Engineer: The target is the single-stranded DNA binding protein Ssb-like OB fold domain-containing protein from Dimargaritaceae.

Target sequence: MSGFSGGGPRTIPVGDLRPMLRGFECEVIIIEVPHEPVITRDKMKIYTFLVADTTGSILMSLWGEMGEHFRVGDIVHITGGEARLFKGSLQLTVLKYGSVKRVGEHTKQYVERPNMSTFQWTSDPDQPGPLRPVLPPAA

Starting binder, a 66-residue minibinder: DRIFAVFLEYLGDLYDELPKFSEEFFKFQVENLREEFKLYYGNDEEKEKIFEEFIKLIEKRFEELQ

Folding the sequences together gives this model.
């Protein structure tokens, strides 16, 4: 086992995100804020953004102060990213030791589809293992 | 079993963040985690029992922090 250049963080395109990926980097542009932050009874705010790169789009959820400062057009670099199901919808989040940093605005190419948060995720009853996406119909 | 190992990471993260949660937010997190687990292991009683034992320990810890 010689000479392996180790692992810098893996950069994963939005269109390749799947449930249970953790610890990756990605860079996305915020293209929509689909609703106001969700405020729980304990006054935690959960900010939701639609973000995209050249391969697809996905909902990104940021908690508390991490999400407070971003708006449509911001280009953000994520370290310690996580792709995980919340109520069946795949969302991009950031692990507790990760970061979200604004690195620019308005200058990133992107596509809106596939929207990775619109897939349903199913198990194959005959094949245990990772969930498989069911694609939404083309719009 | 890499999938089960990820669930152990999810459980650890939940445990570490307990001081930040209200009861309502904690219940939401547990509900979501159970739904996720069922998608992968809905017919595996042995793993579901182990998973629920961890959930019970986390619930007990949350109550201690209140």
């Amino acid at each position: 086992m010689s000479g392996f250049s180790g692992g810098g963080p893996r950069t994963i395109p939005v269109g390749d995100l799947r449930p249970m990926l953790r610890g990756f980097e990605c860079e996305v542009i915020i293209i929509e804020v689909p609703h106001e932050p969700v405020i729980t009874r304990d006054k935690m705010k959960i900010y939701t953004f639609l973000v995209a790169d050249t391969t697809g789009s996905i909902l990104m959820s940021l908690w508390g102060e991490m999400g407070e400062h971003f708006r449509v057009g911001d280009i953000v670099h994520i370290t310690g990213g996580e792709a995980r199901l919340f109520k069946g919808s795949l969302q991009l989040t950031v692990l507790k030791y990760g970061s979200v940093k604004r690195v620019g605005e308005h200058t990133k190419q992107y596509v809106e589809r596939p929207n990775m948060s619109t897939f349903q995720w199913t198990s194959d009853p005959d094949q245990p293992g990772p969930l498989r996406p069911v694609l939404p119909p083309a719009a | 079993d890499r999938i089960f190992a990820v669930f152990l990471e999810y459980l650890g993260d939940l445990y570490d963040e307990l001081p930040k949660f209200s009861e309502e937010f904690f219940k939401f997190q547990v509900e979501n985690l159970r739904e996720e687990f069922k998608l992968y292991y809905g017919n595996d009683e042995e793993k579901e029992k182990i998973f629920e034992e961890f959930i019970k320990l986390i619930e007990k810890r949350f109550e201690e922090l209140q």

Analyst: Every structure and binding effect discussed here is computed; the effects are plausible, but none has been measured.

Engineer: The first variant carries E23P and F25M, both at the start of the binder's helix 2. What happens?

Analyst: Glu23 has no steady contact with the target, while Phe25 lies against the target's Thr40, Ile46 and Trp63. Computed binding goes up, so both mutations enter the reference. Met25 keeps Thr40 and Trp63 but not Ile46, Pro23 touches nothing steadily, and the neighboring Glu24 loses its salt bridge with the target's Arg41. Contacts alone don't explain the gain. Proline is often well tolerated in a helix's first turn, which may help.

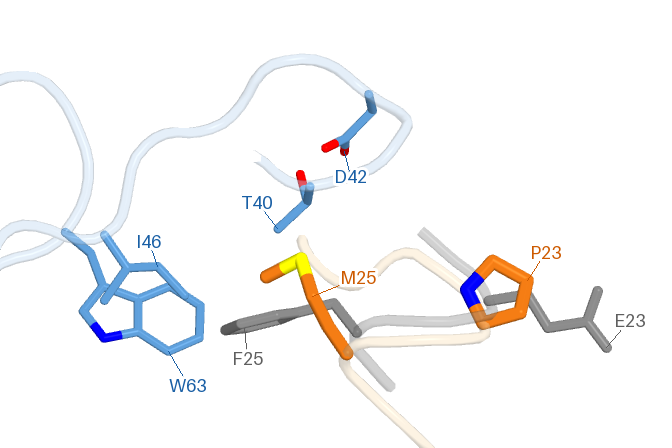
Close-up of E23P and F25M, with old side chains gray, new ones orange, and the target's Thr40, Asp42, Ile46 and Trp63 blue. Only one of the repeated predictions is pictured each time, with dashes for its possible hydrogen bonds; the description keeps to bonds found in a majority of the models.

Engineer: Next come S22G, in the loop before helix 2, and E24D, just inside that helix. What do they do?

Analyst: In the reference, neither Ser22 nor Glu24 holds a steady target contact. The pair is predicted to stabilize the complex, and it becomes the new reference. Gly22 now makes a hydrogen bond from its backbone to the target's Asp42, Asp24 lightly touches Arg41, and Met25 regains Ile46. With no side chain in the way, glycine may let the backbone come close to Asp42.

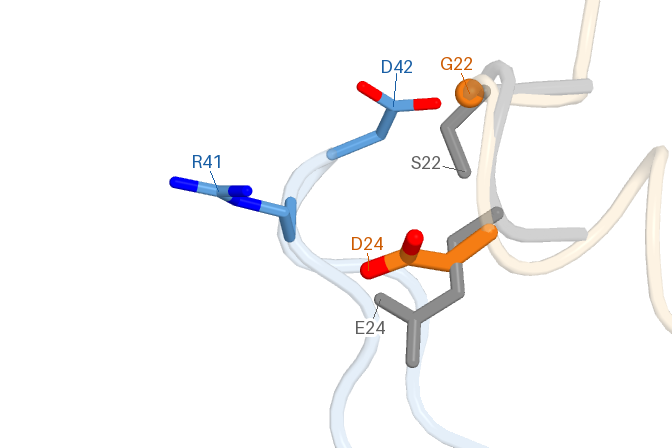
Close-up of S22G and E24D near the target's Arg41 and Asp42.

Engineer: Now V6H and Y10W, both on helix 1. How does the complex respond?

Analyst: Val6 rests on the target's Met20, and Tyr10 covers Met20, Arg22 and Arg84. Computed binding goes down by a large margin, and the reference stays. The model no longer places the binder reliably, so there are no new contacts to interpret. Polar histidine is probably a poorer partner for Met20 than valine, but the two mutations can't be separated here.

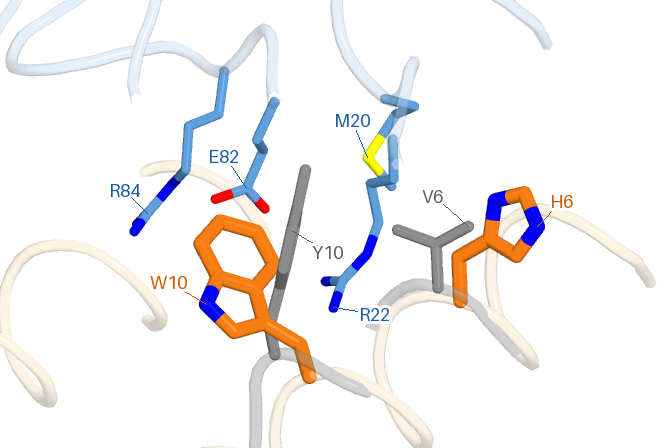
Close-up of V6H and Y10W with the target's Met20, Arg22, Glu82 and Arg84.

Engineer: What if Y10W is paired instead with Y40F, on helix 2?

Analyst: Tyr10 has the contacts just described; Tyr40 sits against the target's Met20 and Leu131. This variant, too, is predicted to destabilize the complex strongly, and it is not kept. Trp10 holds Met20 and Arg84 and gains a hydrogen bond to Glu82, but loses Arg22. Phe40 keeps both of its partners, while the binder's Glu36 no longer rests on Arg84. Tryptophan's extra bulk may fit poorly, though the contacts don't account for so large a drop.

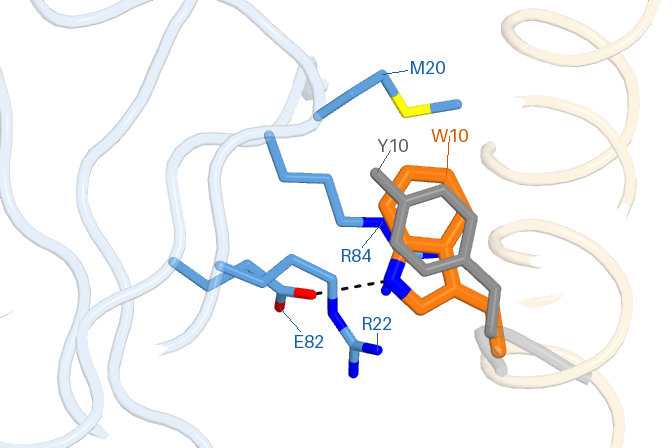
Close-up of Y10W with the target's Met20, Arg22, Glu82 and Arg84.

Engineer: Further along helix 2, F28Y and N32Q. What changes?

Analyst: Phe28 lies on the target's Phe86 and Lys87. Asn32 also meets Phe86, and its side chain hydrogen-bonds to the backbone of Leu85 and Lys87. Computed binding goes down sharply, so the reference is unchanged. Tyr28 only grazes Phe86, and Gln32 keeps the bond to Lys87 but not the one to Leu85. Glutamine has the same amide on a longer chain, which may suit this spot less well.

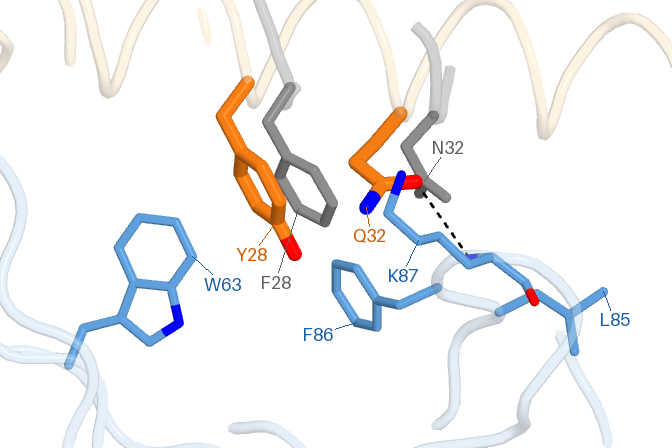
Close-up of F28Y and N32Q with the target's Trp63, Leu85, Phe86 and Lys87.

Engineer: Then E9F on helix 1, with D24E on helix 2?

Analyst: Glu9 forms a salt bridge with the target's Arg22, and Asp24 has only a light contact with Arg41. Computed binding holds about level, and the reference stays. Phe9 lies against Arg22 without a charge pair, whereas Glu24 gains a salt bridge with Arg41. Tyr10 loses Arg22 and Phe28 loses Phe86. The new charge pair may offset the lost one.

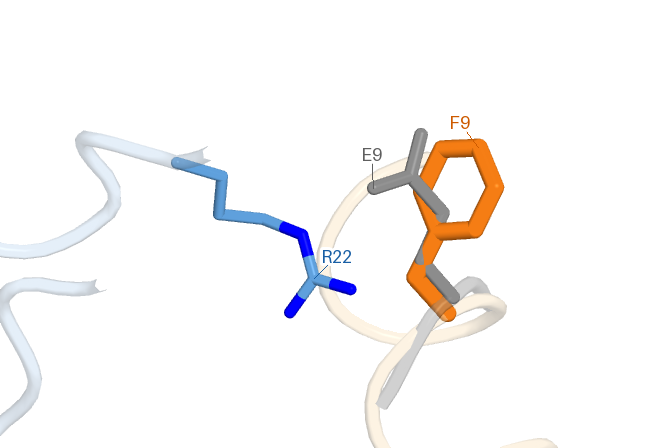
Close-up of E9F beside the target's Arg22.

Engineer: Y10D and F28G change both helices. What is the effect?

Analyst: Tyr10 covers Met20, Arg22 and Arg84, and Phe28 meets Phe86 and Lys87. The variant is predicted to destabilize the complex severely, and it is set aside. Its modelled position is too uncertain to read contacts from. Both mutations remove a large aromatic surface, a likely cost, but their shares are unknown.

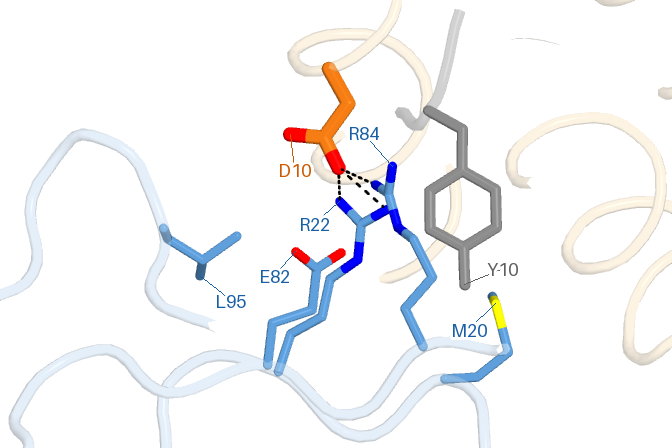
Close-up of Y10D with the target's Met20, Arg22, Glu82, Arg84 and Leu95.

Engineer: What about D13E on helix 1 with F28I on helix 2?

Analyst: Asp13 forms a salt bridge with Arg22; Phe28 has the two contacts just mentioned. Computed binding goes down, though less drastically, and the reference stands. Glu13 keeps its salt bridge, Ile28 keeps Phe86 but not Lys87, and Asp24's side chain gains a hydrogen bond to the backbone of Arg41. Meanwhile, the binder's Asp16 loses its salt bridge with the target's Lys96, which may be part of the cost.

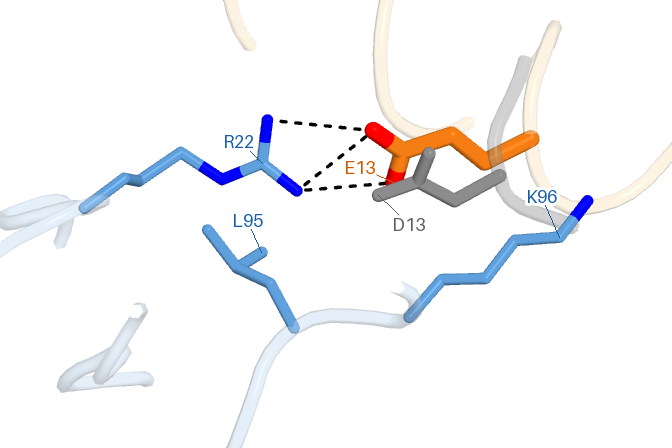
Close-up of D13E with the target's Arg22, Leu95 and Lys96.

Engineer: And D13S with Y40F?

Analyst: Asp13 pairs with Arg22, and Tyr40 touches Met20 and Leu131. This variant is predicted to destabilize the complex by a wide margin, so it goes no further. Ser13 has no steady contact, while Phe40 keeps both of its own. Val6 gains Arg22 and Tyr10 a hydrogen bond to Glu82, but Tyr10 loses Arg22, and Ile3 loses Met20 and Gly129. Uncharged serine can't replace the salt bridge, a plausible part of the loss.

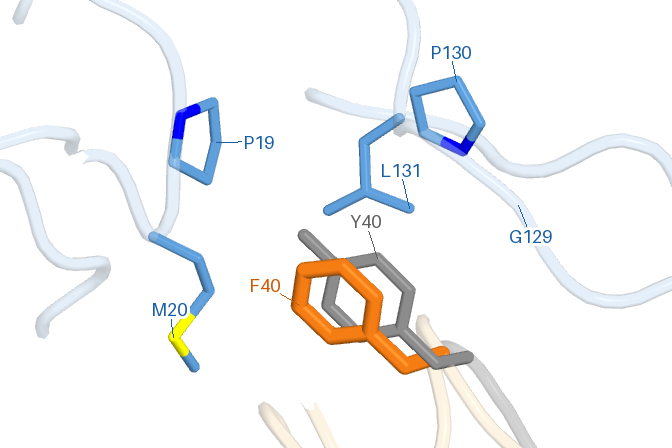
Close-up of Y40F with the target's Pro19, Met20, Gly129, Pro130 and Leu131.

Engineer: Now Y10I on helix 1, with F21N in the loop between the helices?

Analyst: Tyr10 covers Met20, Arg22 and Arg84; Phe21 lies against Trp63. Computed binding goes up, and both mutations join the reference. Ile10 keeps all three of Tyr10's partners, while Asn21 makes no steady contact. Val6 gains Arg22, Glu17 gains Lys96, and Asp24's side chain bonds to the backbone of Arg41. Ile3 loses Met20 and Gly129, and Phe28 loses Lys87. Isoleucine may suit this site as a smaller side chain that stays hydrophobic, but F21N's share is unresolved.

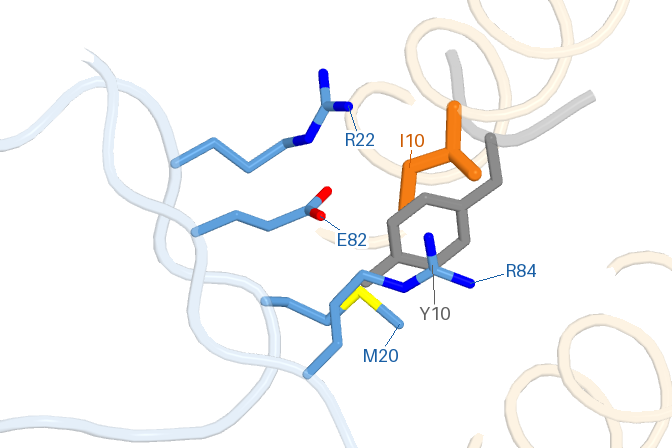
Close-up of Y10I with the target's Met20, Arg22, Glu82 and Arg84.

Engineer: On that reference, what do E9D and D24E do?

Analyst: Glu9 has its salt bridge with Arg22. Asp24 is now busier: it has a salt bridge with Arg41, a side-chain hydrogen bond to that residue's backbone, and a backbone hydrogen bond to Asp42, whose like charge is close by. Computed binding barely moves, and the reference stays. Asp9 only brushes Arg22, perhaps because its side chain is shorter. Glu24 keeps both hydrogen bonds and touches Thr40, but loses the salt bridge.

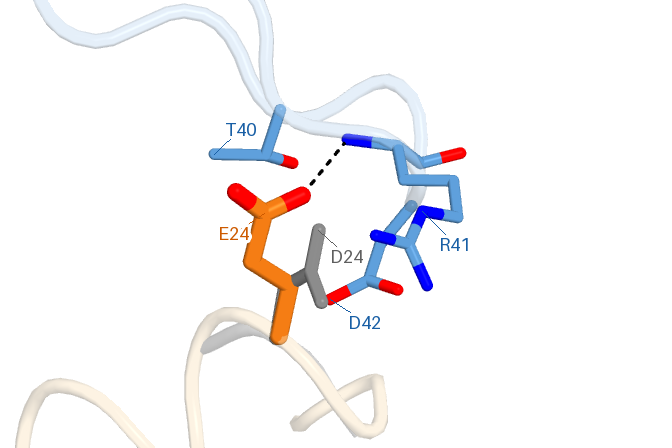
Close-up of D24E with the target's Thr40, Arg41 and Asp42.

Engineer: Next, D16L on helix 1 and L33F on helix 2?

Analyst: Asp16 forms a salt bridge with Lys96, while Leu33 has only a slight contact with Arg84. The pair is predicted to destabilize the complex, and it is dropped. Leu16 makes only a faint contact with Lys96, Phe33 does no more than Leu33 did, and Glu35 loses its salt bridge with Lys87. Leucine has no charge to offer Lys96, which probably contributes.

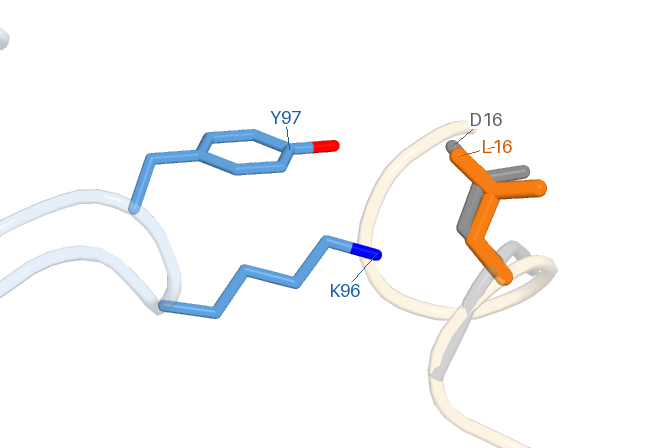
Close-up of D16L with the target's Lys96 and Tyr97.

Engineer: How about E9M with P23K?

Analyst: Glu9 pairs with Arg22, and Pro23 lies at the edge of Asp42. Computed binding goes down, leaving the reference in place. Met9 merely skims Arg22, Lys23 gains a backbone hydrogen bond to Asp42, and Tyr40 loses Gly129. Losing the charge pair may hurt, although E9F, also uncharged, came out level in its own pairing.

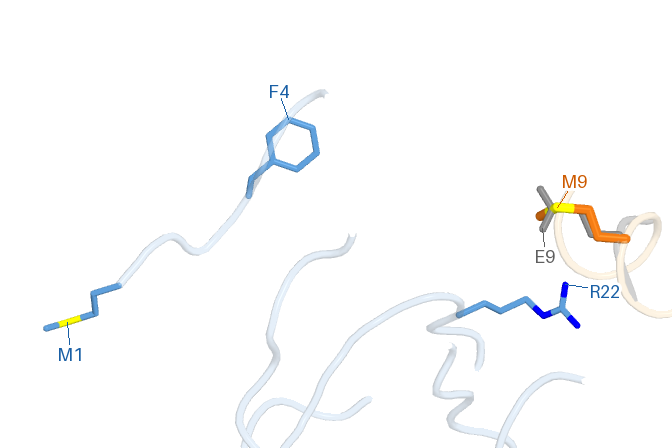
Close-up of E9M with the target's Met1, Phe4 and Arg22.

Engineer: And E9R with N32F?

Analyst: Glu9 has its salt bridge with Arg22; Asn32 meets Phe86 and bonds through its side chain to the backbone of Leu85 and Lys87. The variant is predicted to destabilize the complex heavily, and it is not adopted. No dependable placement remains to show new contacts. Arginine would bring like charge to Arg22, and phenylalanine can't make Asn32's side-chain hydrogen bonds; either could be to blame.

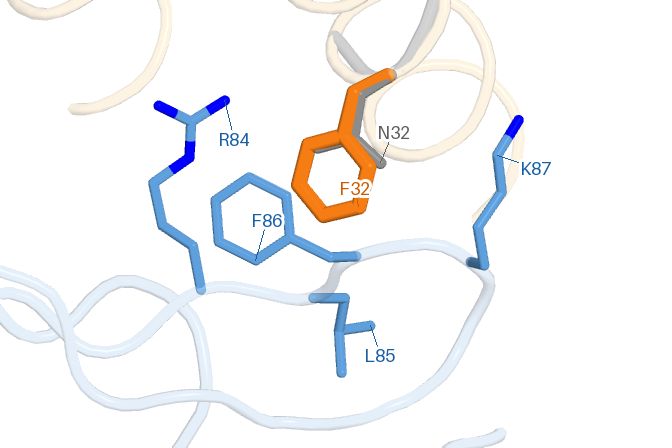
Close-up of N32F, the variant laid onto the earlier design's pose, with the target's Arg84, Leu85, Phe86 and Lys87.

Engineer: D13L and D16S alter two acids on helix 1. What follows?

Analyst: Asp13 forms a salt bridge with Arg22, and Asp16 one with Lys96. Computed binding goes down steeply, so the reference holds. Again the binder can't be placed with any certainty. Both mutations remove a negative charge that faces a basic residue, which likely explains some of the loss.

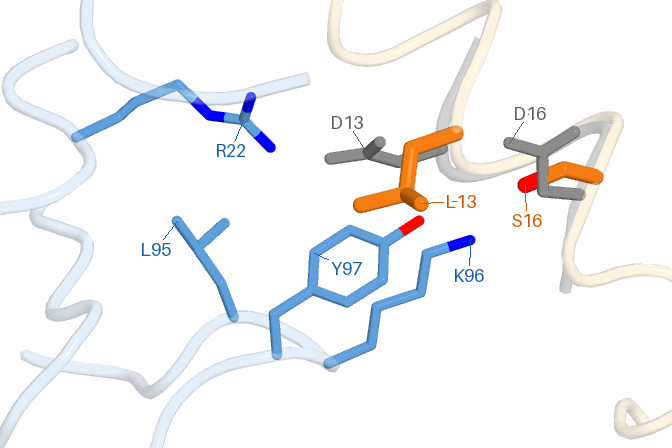
Close-up of D13L and D16S, the variant laid onto the earlier design's pose, with the target's Arg22, Leu95, Lys96 and Tyr97.

Engineer: What about D24E with M25Y at the start of helix 2?

Analyst: Asp24 is bonded to Arg41 and Asp42 as before. Met25 touches Thr40, Met44, Ile46 and Trp63, with a backbone hydrogen bond to Asp42. Computed binding is essentially unchanged, and the reference stays. Glu24 keeps the salt bridge with Arg41, while Tyr25 narrows to Trp63 and Lys96. Asn21 gains a hydrogen bond to Lys96 and Phe28 gains Trp63, but Asp16 loses Lys96 and Asn32 its bond to Lys87. These gains and losses may roughly cancel.

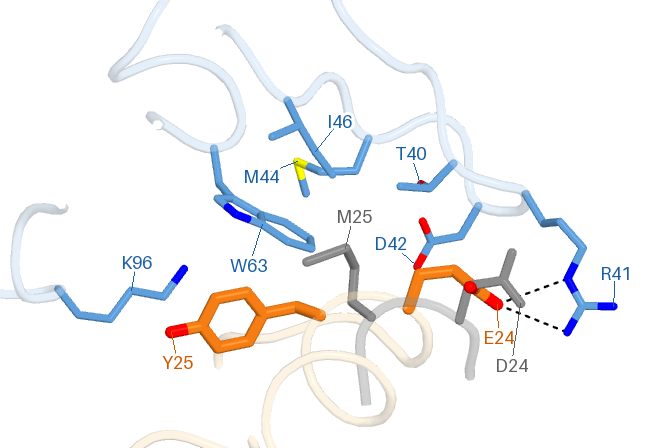
Close-up of D24E and M25Y with the target's Thr40, Arg41, Asp42, Met44, Ile46, Trp63 and Lys96.

Engineer: Then F28M and E35Q, both on helix 2?

Analyst: Phe28 now rests on Phe86 alone, and Glu35 has a salt bridge with Lys87. Computed binding stays about where it was, and neither mutation is carried forward. Met28 shifts to Ile46, Gln35 barely reaches Lys87, and Ile3 regains Met20. Methionine is flexible and hydrophobic, so it may simply find another greasy partner.

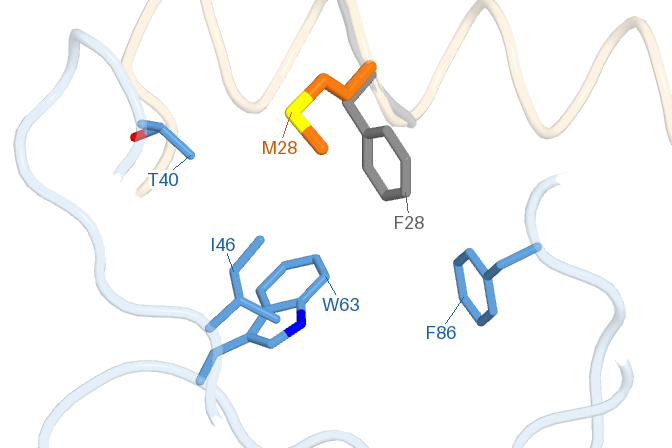
Close-up of F28M with the target's Thr40, Ile46, Trp63 and Phe86.

Engineer: And D24E with E36K?

Analyst: Asp24 holds Arg41 and Asp42. Glu36 touches Met20 and Arg84, forms a salt bridge with Arg84, and bonds through its side chain to the backbone of Leu85. The variant is predicted to destabilize the complex dramatically, and the reference remains. Its placement is unreliable. D24E came out level in three other pairings, so E36K is the likelier cause: lysine would put like charge next to Arg84.

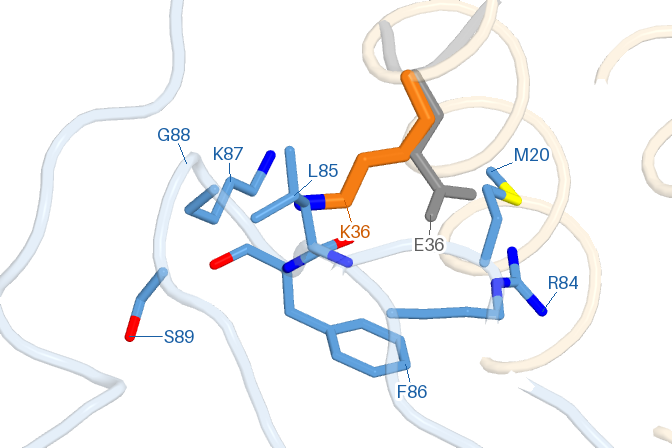
Close-up of E36K, the variant laid onto the earlier design's pose, with the target's Met20, Arg84, Leu85, Phe86, Lys87, Gly88 and Ser89.

Engineer: Which design is best overall, then?

Analyst: The reference that gained Y10I and F21N. Relative to the start it carries Y10I, F21N, S22G, E23P, E24D and F25M, and its computed binding is far stronger.

Final binder sequence: DRIFAVFLEILGDLYDELPKNGPDMFKFQVENLREEFKLYYGNDEEKEKIFEEFIKLIEKRFEELQ

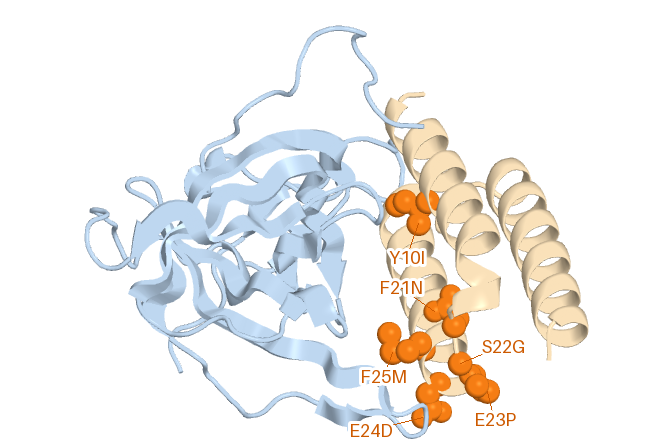
The whole final complex, with the target pale blue, the binder pale orange, and the side chains that differ from the start as orange spheres.

Engineer: What does this target want from a binder?

Analyst: The predictions favor three things.

First, acids facing the target's basic residues. On helix 1, Asp13 faces Arg22 and Asp16 faces Lys96; every variant that changes either one scores lower, though always alongside another mutation. Glu36, opposite Arg84, should not become lysine. Position 9 is more forgiving: aspartate and phenylalanine come out level in their pairings, while methionine and arginine come with losses. At position 24, aspartate and glutamate look interchangeable.

Second, hydrophobic side chains of the right size. Position 10, over Met20, favors isoleucine; tryptophan and aspartate both accompany large losses. Position 25, near Trp63, accepts methionine or tyrosine. At position 28, phenylalanine or methionine seems suitable, while tyrosine, glycine and isoleucine all appear in weaker variants.

Third, Asn32, whose side chain bonds to the backbone of Leu85 and Lys87. Glutamine and phenylalanine there both come with steep losses, so asparagine is the safer choice.

At the start of helix 2, Gly22 and Pro23 arrived in improved variants, but always with partners, so their own shares remain open. The same caution applies to Y40F: it keeps its contacts, yet appears only in variants that fall sharply.